Shaping a minibinder against a rhodanese domain protein

The target is a rhodanese domain-containing protein from Gammaproteobacteria, and the sequence used here may be a single domain of it. The site centres on a helix where exposed leucines lie among charged and polar side chains, and it extends to neighbouring loops, helices and strands.

Target sequence: MLKTIPEVIAQARKSLTIMTVEEAMLLAKQENGVIIDVREPSEYAEKSAEGTINIPRGLLEMKMLQMYPNEAQPIFLHCATGARAIFSAEQLKRVGYLNVSVITSTLDDICNAWC

Starting design, a minibinder of 94 residues: SMNRVMRIKRLVISLMKEKDDDEEKEQKMILKVIREAIRNARKEMKELLAEEDDSPEKRMMLMMLRPMLKMLKMREKHQLKVMKRKARERKARQ

Structure prediction before any mutation:
Amino acid sequence: MLKTIPEVIAQARKSLTIMTVEEAMLLAKQENGVIIDVREPSEYAEKSAEGTINIPRGLLEMKMLQMYPNEAQPIFLHCATGARAIFSAEQLKRVGYLNVSVITSTLDDICNAWC
Amino acid sequence: SMNRVMRIKRLVISLMKEKDDDEEKEQKMILKVIREAIRNARKEMKELLAEEDDSPEKRMMLMMLRPMLKMLKMREKHQLKVMKRKARERKARQ
């Protein structure tokens, strides 16, 4: 039987590091982490937070391995509401990244945290 | 769970390194993170202490959380003093 999206999200969250945008920005600064917006380029162009990098889900694993070939690279993922970022975090962990976090703050909160 | 405890540990380490930012916005953000970490550490300790089973895992998490909570409370007091002093300095410049 197919799972529902809420069921998939609830299970995935158990194995993921989840945080607010404020926590992520503190950690990213101190750890030289990168904040990745996994939304589509058109969404990013319309509204996005300063200092983030846009890599849509369809390119994520390949682009991340090319740009950040270090398994210890701290990575902080966000999207609009969290679901795409959660799926993205699972895939980056499967690829071998050791330090992957999901920002579950809303896009508005993420954008407002640093103006 | 251990994931939540390790998240608190990362925040404590980062907050111990974070110092001397004059930006009001960043000072307010730091205080918010400290207070959230305190709240989460207290919640995690309360949940662990409610468990009847005294597993090695429970003991390890409590051994990590207790000193982290003490450090977070000290860091909060320091942050409030810094913000109060810097607020007076900003008024003097205006």
């Amino acid at each position: 039987m197919l799972k529902t999206i809420p069921e998939v999200i609830a299970q995935a969250r158990k194995s993921l590091t989840i945080m607010t945008v404020e926590e992520a920005m503190l950690l990213a600064k101190q750890e030289n982490g990168v904040i990745i917006d996994v939304r589509e380029p058109s969404e990013y162009a319309e509204k996005s937070a300063e200092g983030t990098i846009n890599i849509p889900r369809g390119l994520l694993e390949m682009k991340m391995l090319q740009m950040y070939p270090n398994e210890a690279q701290p990575i902080f993922l966000h999207c609009a509401t969290g679901a795409r970022a959660i799926f993205s975090a699972e895939q980056l962990k499967r690829v071998g990244y050791l330090n992957v976090s999901v920002i579950t703050s809303t896009l508005d909160d993420i954008c407002n945290a640093w103006c | 769970s251990m994931n939540r405890v390790m998240r608190i540990k990362r925040l404590v380490i980062s907050l111990m390194k974070e110092k001397d930012d004059d930006e009001e916005k960043e000072q307010k953000m730091i205080l918010k993170v400290i207070r959230e970490a305190i709240r989460n550490a207290r919640k995690e300790m309360k949940e662990l202490l409610a468990e009847e089973d005294d597993s090695p895992e429970k003991r390890m998490m409590l051994m990590m959380l207790r000193p982290m909570l003490k450090m977070l409370k000290m860091r909060e007091k320091h942050q409030l003093k810094v913000m109060k002093r810097k607020a007076r300095e900003r008024k003097a410049r205006q």

All structures and binding effects described here come from computation rather than measurement.

At the start, the binder's first helix lays R10, L11, S14 and L15 across the target's leucines, L26 and L27. Its second helix brings M29, K32 and V33 against target E22. Each variant is built on the current lead, meaning the best design so far, and is compared with it. The starting design is the first lead.

The first variant combines D21Q, in the binder loop between these helices, with I30F in the second helix. D21 only grazes target K29, and I30 has no lasting contact with the target. The modelled interface deteriorates sharply. No reliable bound arrangement is predicted, so there are no contacts to explain the loss, and neither change can be blamed alone.

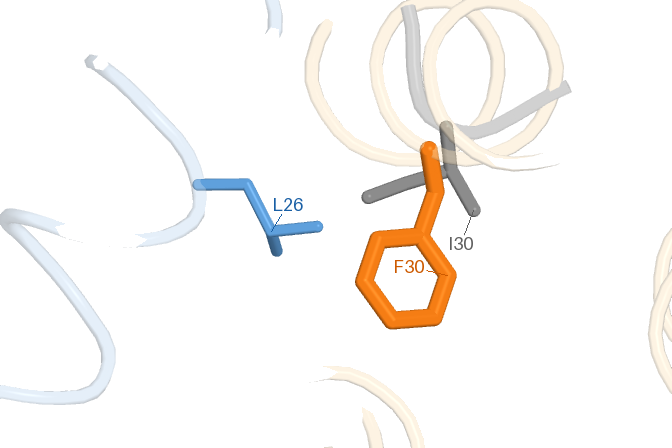
The I30F change near target L26, with the old side chain in gray, the new one in orange and the target residue in blue. Dashes in these pictures mark polar contacts in a single prediction; the text goes by what most predictions agree on, which may be fewer bonds.

N3I, near the beginning of the first helix, replaces an asparagine that hydrogen bonds to the backbone of target K14. The modelled interaction gets much weaker, and the binder can no longer be placed with confidence. An isoleucine side chain cannot form that hydrogen bond, which may matter at this stage of the design.

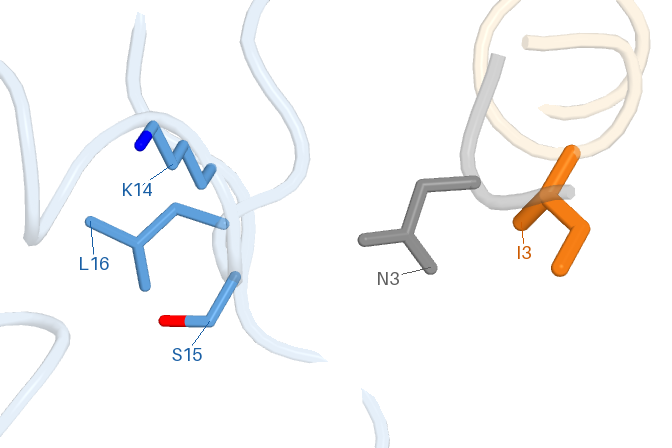
N3I laid onto the earlier design's pose, beside target K14, S15 and L16.

In the second helix, N40K alters a residue that just brushes target E23. The modelled interface is about as good as before, and the change is not kept. The lysine forms a salt bridge with E23, but hydrogen bonds from binder R10 to target S101 and from binder S14 to the backbone of target L26 disappear. An added charge pair need not bring a net gain.

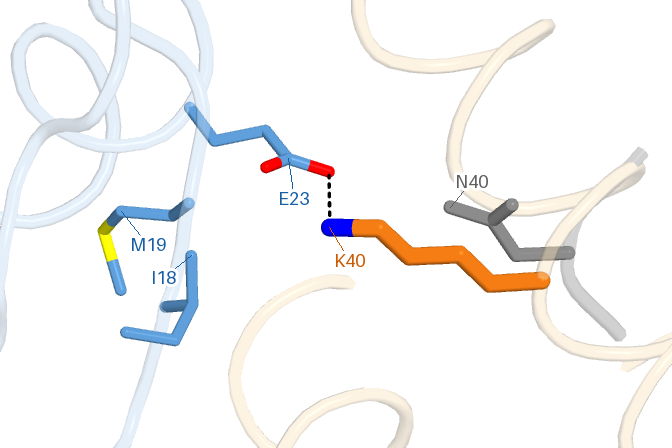
N40K with target I18, M19 and E23.

L11A shortens a first-helix leucine that rests against target E23 and L27. The result is a far weaker modelled interaction, with no dependable placement of the binder. Alanine probably falls short of the nonpolar surface that leucine covers in the middle of the site.

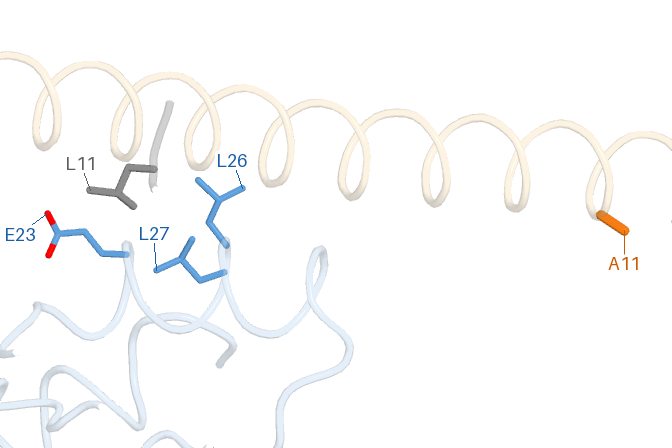
L11A laid onto the earlier design's pose, with target E23, L26 and L27.

One helical turn along, S14Q replaces a serine that sits against target L26 and Q30 and hydrogen bonds to the backbone of L26. The modelled interface deteriorates severely, and no convincing complex emerges. A serine that reaches the target's backbone implies a narrow gap, which glutamine may be too long to fit.

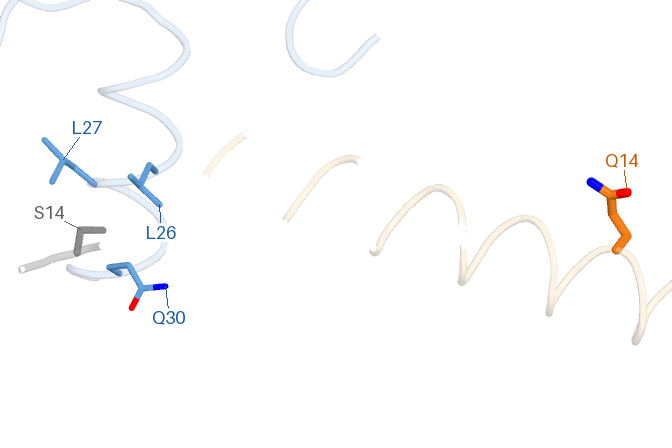
S14Q laid onto the earlier design's pose, facing target L26, L27 and Q30.

S14A changes the same serine, removing the hydroxyl group beside target L26 and Q30. The modelled interface improves greatly, and this variant becomes the current lead. Alanine still touches both residues, although the hydrogen bond is gone. A small, helix-favoring side chain plausibly suits this close approach, but the contacts alone do not explain so large a gain.

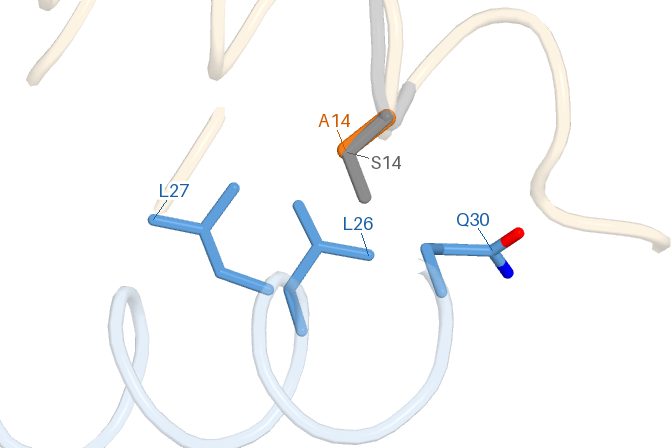
S14A facing target L26, L27 and Q30.

N40R returns to the second helix, where the lead's asparagine now makes no consistent target contact. The modelled interaction is essentially unchanged, so N40 stays. Arginine forms a salt bridge with target E23, as lysine did. Since neither helps, this pairing may be too exposed to water to contribute much.

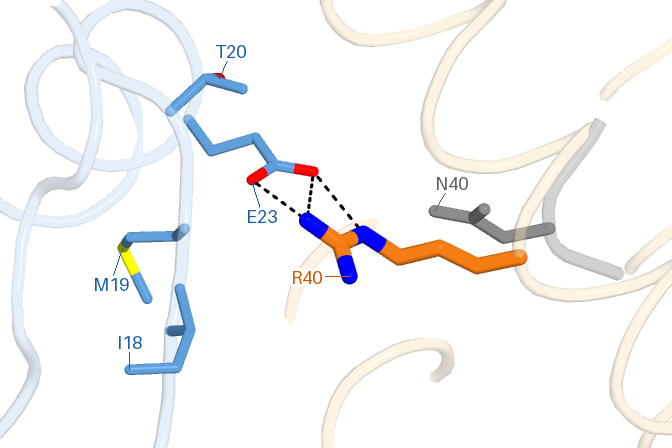
N40R with target I18, M19, T20 and E23.

The next variant makes two first-helix changes, R7A and K17Q. R7 lies against target T17 and hydrogen bonds to the backbone of target I18, while K17 skims target Q30. The modelled interface holds steady, and neither change is adopted. A7 has no regular partner, Q17 still skims Q30, and binder D22 gains a salt bridge with target K29. The arginine seems dispensable, though the other differences could mask a cost.

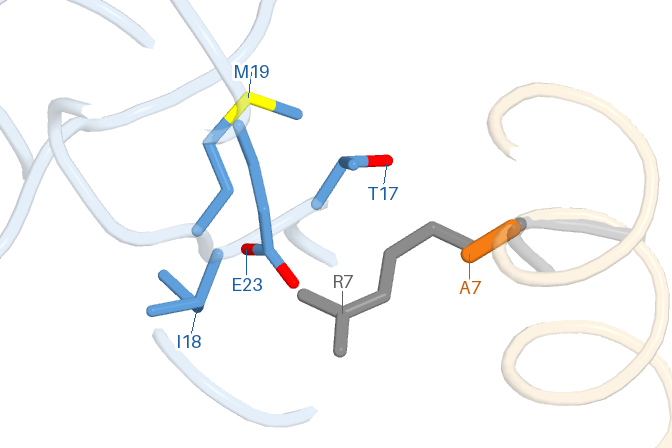
R7A with target T17, I18, M19 and E23.

L11E is paired with E36M in the second helix. L11 contacts target E23 and L27, whereas E36 scarcely reaches E23. Together they make the modelled interaction much weaker, leaving no trustworthy bound structure. Glutamate at position 11 would put a negative charge beside an acid and a leucine. That is a likely cause given the result for L11A, but the pair does not isolate it.

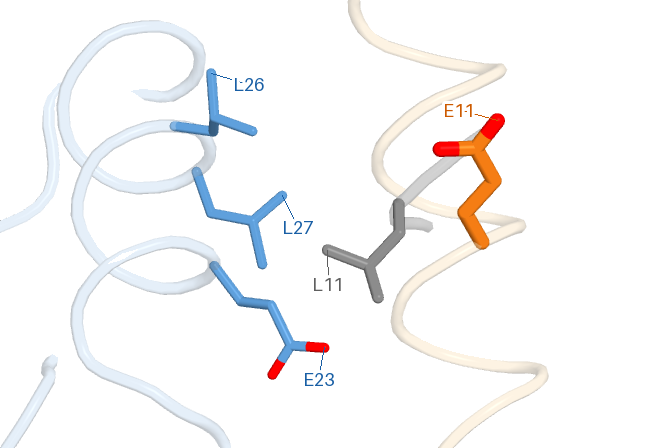
L11E with target E23, L26 and L27.

R10K exchanges one positive side chain for another in the first helix. The arginine lies along target L27, forms a salt bridge with target E31 and hydrogen bonds to target N99. The modelled interface deteriorates badly, and the binder's position becomes uncertain. Lysine is shorter and lacks arginine's flat, branched guanidinium group, so it probably cannot serve all these partners at once.

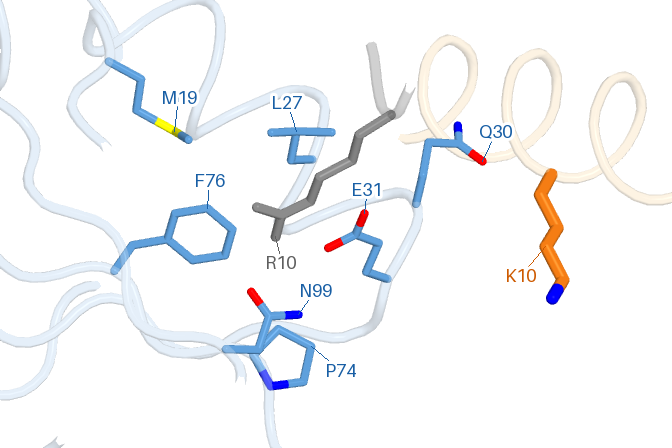
R10K laid onto the earlier design's pose, with target residues including L27, E31, F76 and N99.

A14M puts a long, flexible side chain where alanine meets target L26 and Q30. The modelled interaction gets far weaker. Methionine touches target L26, L27 and Q30, binder I30 and V33 gain contact with L26, and binder E26 pairs with target K29. However, binder L15 and E18 come away from L26, and E18 loses its salt bridge with K29. The extra bulk appears to shift the binder out of its seat, consistent with the result for glutamine.

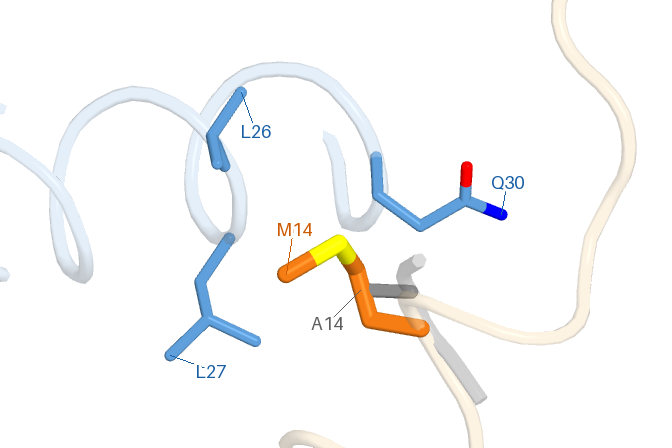
A14M facing target L26, L27 and Q30.

R7H replaces the arginine that touches target T17 and bonds to the backbone of target I18. The modelled interface improves, and the current lead now carries S14A and R7H. Histidine settles against target M19. Its compact ring may fit that methionine's nonpolar surface better than a long charged chain does, while offering a contact that alanine cannot.

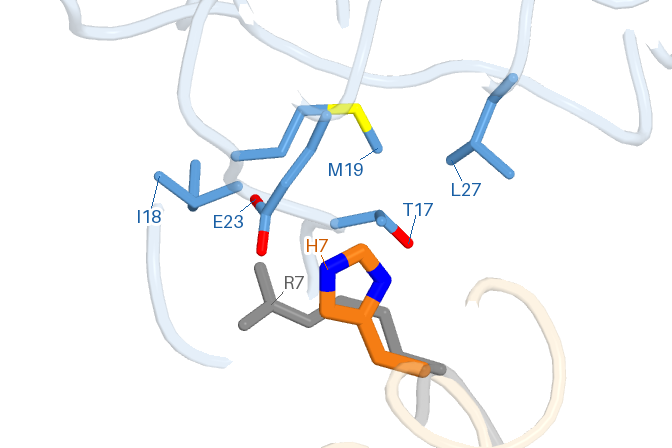
R7H with target T17, I18, M19, E23 and L27.

In the binder loop, D22Q neutralizes an aspartate that forms a salt bridge with target K29 in this lead. A much weaker modelled interaction follows. Glutamine finds no stable partner, binder M29 leaves target E22 and M25, and binder K25 loses a hydrogen bond to the backbone of target N112. A new hydrogen bond from binder D21 to target Q30 does not compensate. The aspartate may help position the loop and the helix that follows it.

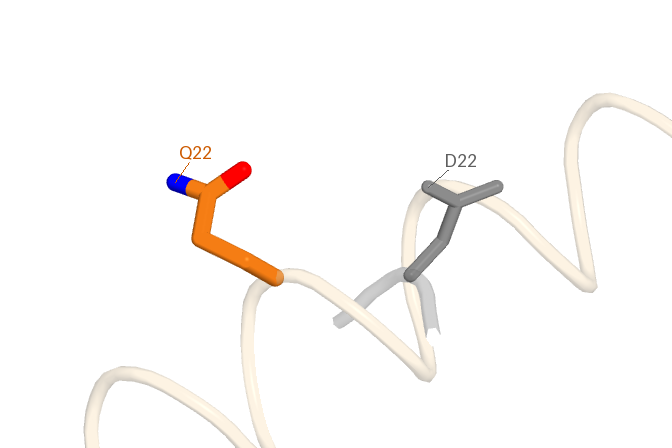
D22Q with the old binder laid onto the new pose and no target residue close enough to be drawn.

Another variant joins N3I with E36R. In the current lead, N3 only brushes target K14, and E36 has no persistent target contact. The modelled interaction gets stronger, and both changes pass into the lead. I3 rests on target S15, while R36 lies against target T20 and forms a salt bridge with target E23. Reversing a negative charge near E23 makes chemical sense, but the credit belongs to the pair. N3I alone was very damaging in the starting design, so its effect seems to depend on the rest of the binder.

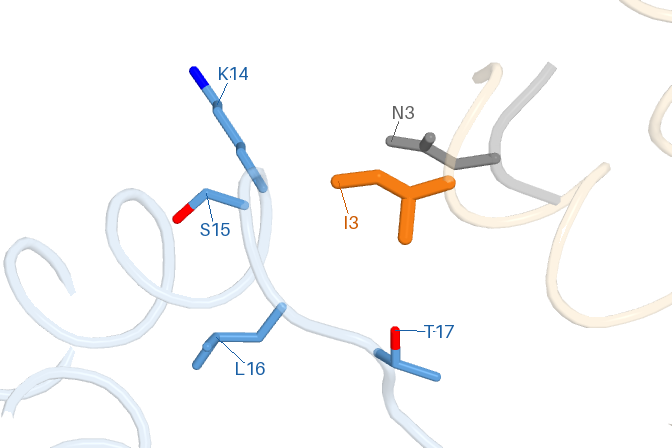
N3I beside target K14, S15, L16 and T17.

L15M and E18N alter the end of the first helix and the adjoining loop. Both original residues touch target L26, and E18 also has a salt bridge with target K29 and a hydrogen bond to target Q30. The modelled interface neither improves nor deteriorates appreciably, and the lead stands. M15 hardly reaches L26, while N18 keeps the L26 and Q30 contacts without the salt bridge. That bridge may be expendable because binder D22 also pairs with K29.

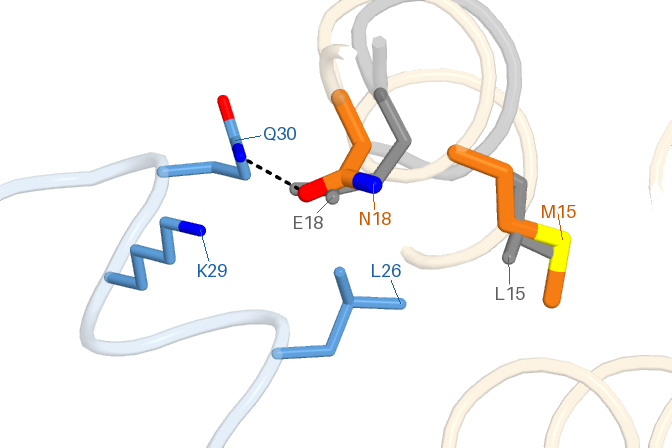
E18N and L15M with target L26, K29 and Q30.

I3F places an aromatic ring where isoleucine meets target S15. The modelled interaction gets weaker. Phenylalanine still touches S15, but binder H7 loses a contact it makes with target T17 in the lead. The larger side chain may nudge this end of the helix away from the target.

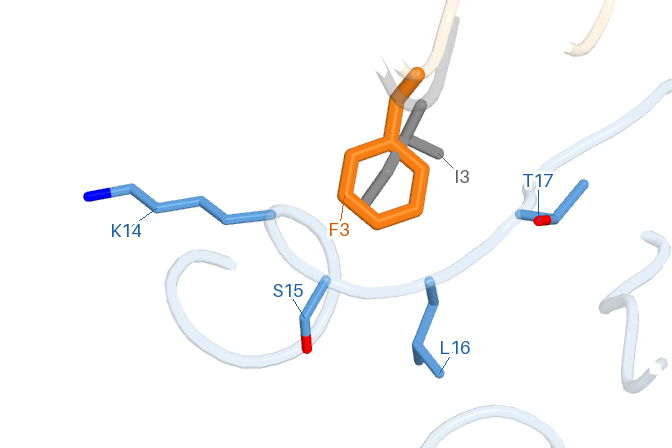
I3F beside target K14, S15, L16 and T17.

L11W and R36N change the leucine lying on target E23 and L27 and the arginine engaging target T20 and E23. The modelled interface deteriorates steeply. Tryptophan keeps the leucine's partners, but N36 only grazes E23. Binder I3 also leaves target S15, and binder H7 loses both its contact with target M19 and a hydrogen bond to E23. Tryptophan may wedge the first helix outward, though its effect cannot be separated from the loss of the arginine.

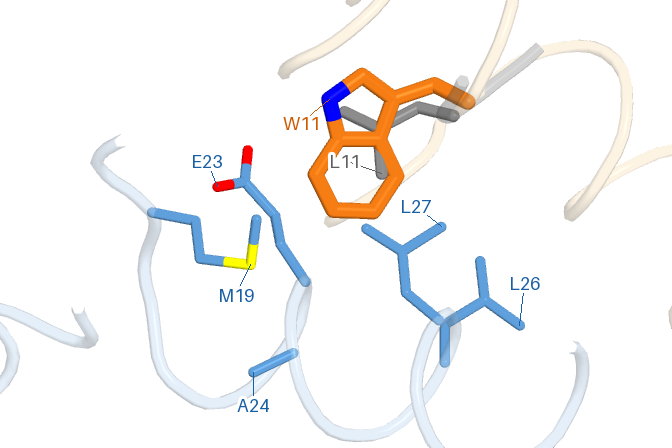
L11W with target M19, E23, A24, L26 and L27.

A14S restores the starting serine where alanine contacts target L26 and Q30. The modelled interaction stays about the same, and the lead keeps alanine. Serine touches the same residues, while binder D22 loses its salt bridge with target K29. Alanine's large earlier advantage does not recur, perhaps because the changes adopted since then help hold the helix in place.

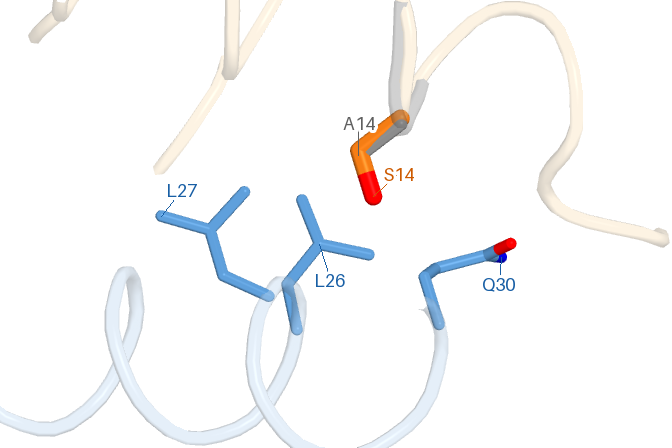
A14S facing target L26, L27 and Q30.

M29K introduces a charge in the second helix, where methionine lies against target E22 and M25. There is little difference in the modelled interface, and methionine is retained. The lysine keeps contact with E22, touches target A113 and hydrogen bonds to its backbone, which may offset leaving M25. The salt bridge between binder D22 and target K29 again disappears without a clear penalty, so its loss alone is unlikely to explain the result for D22Q.

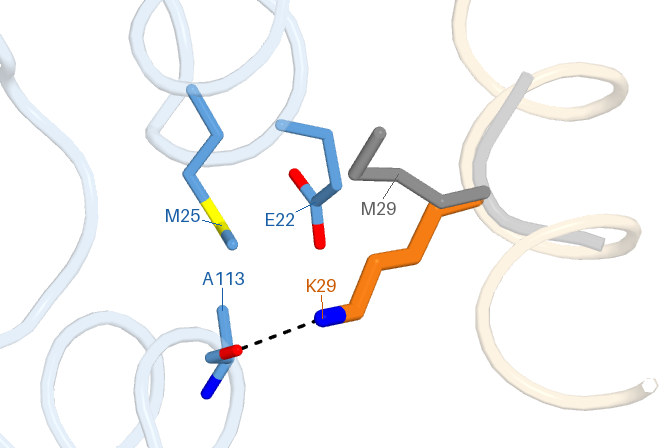
M29K with target E22, M25 and A113.

The best design overall carries N3I, R7H, S14A and E36R. Its interface is predicted with confidence, and its modelled interaction is much stronger than that of the starting design.

Final sequence: SMIRVMHIKRLVIALMKEKDDDEEKEQKMILKVIRRAIRNARKEMKELLAEEDDSPEKRMMLMMLRPMLKMLKMREKHQLKVMKRKARERKARQ

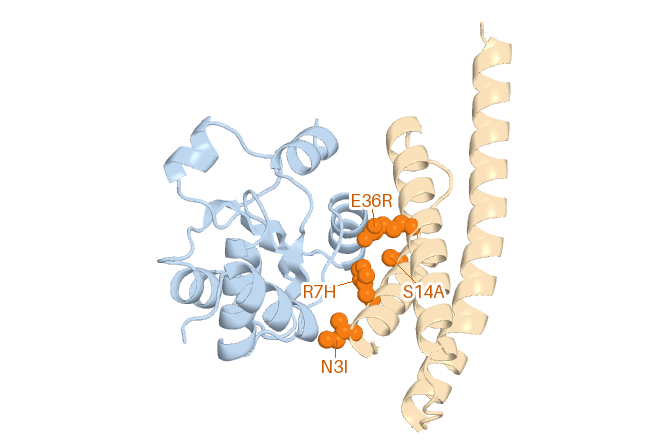
The whole final complex, with the target in pale blue, the binder in pale orange and the side chains that differ from the start as orange spheres.

Against this target, the predictions favor a binder helix seated closely over target L26 and L27. Binder position 10 calls for arginine, which in the final model touches target L27 and F76 and bonds with target E31, N99 and S101. Position 11 does best with leucine, a nonpolar residue of medium size, and position 14 needs a small side chain, with alanine the safer choice and serine comparable in the final design. Around this core, the predictions favor histidine at 7 against target M19, aspartate at 22 near target K29, and isoleucine at 3 together with arginine at 36, which faces the acidic target E23.

Binder positions 15, 17, 18, 29 and 40 tolerate the changes tried, with no predicted gain. The predictions argue against lysine at 10, long side chains at 14, phenylalanine at 3 and glutamine at 22, as well as the combination of D21Q and I30F. They also disfavor shrinking position 11 and, on the less direct evidence of paired changes, making it acidic or very bulky.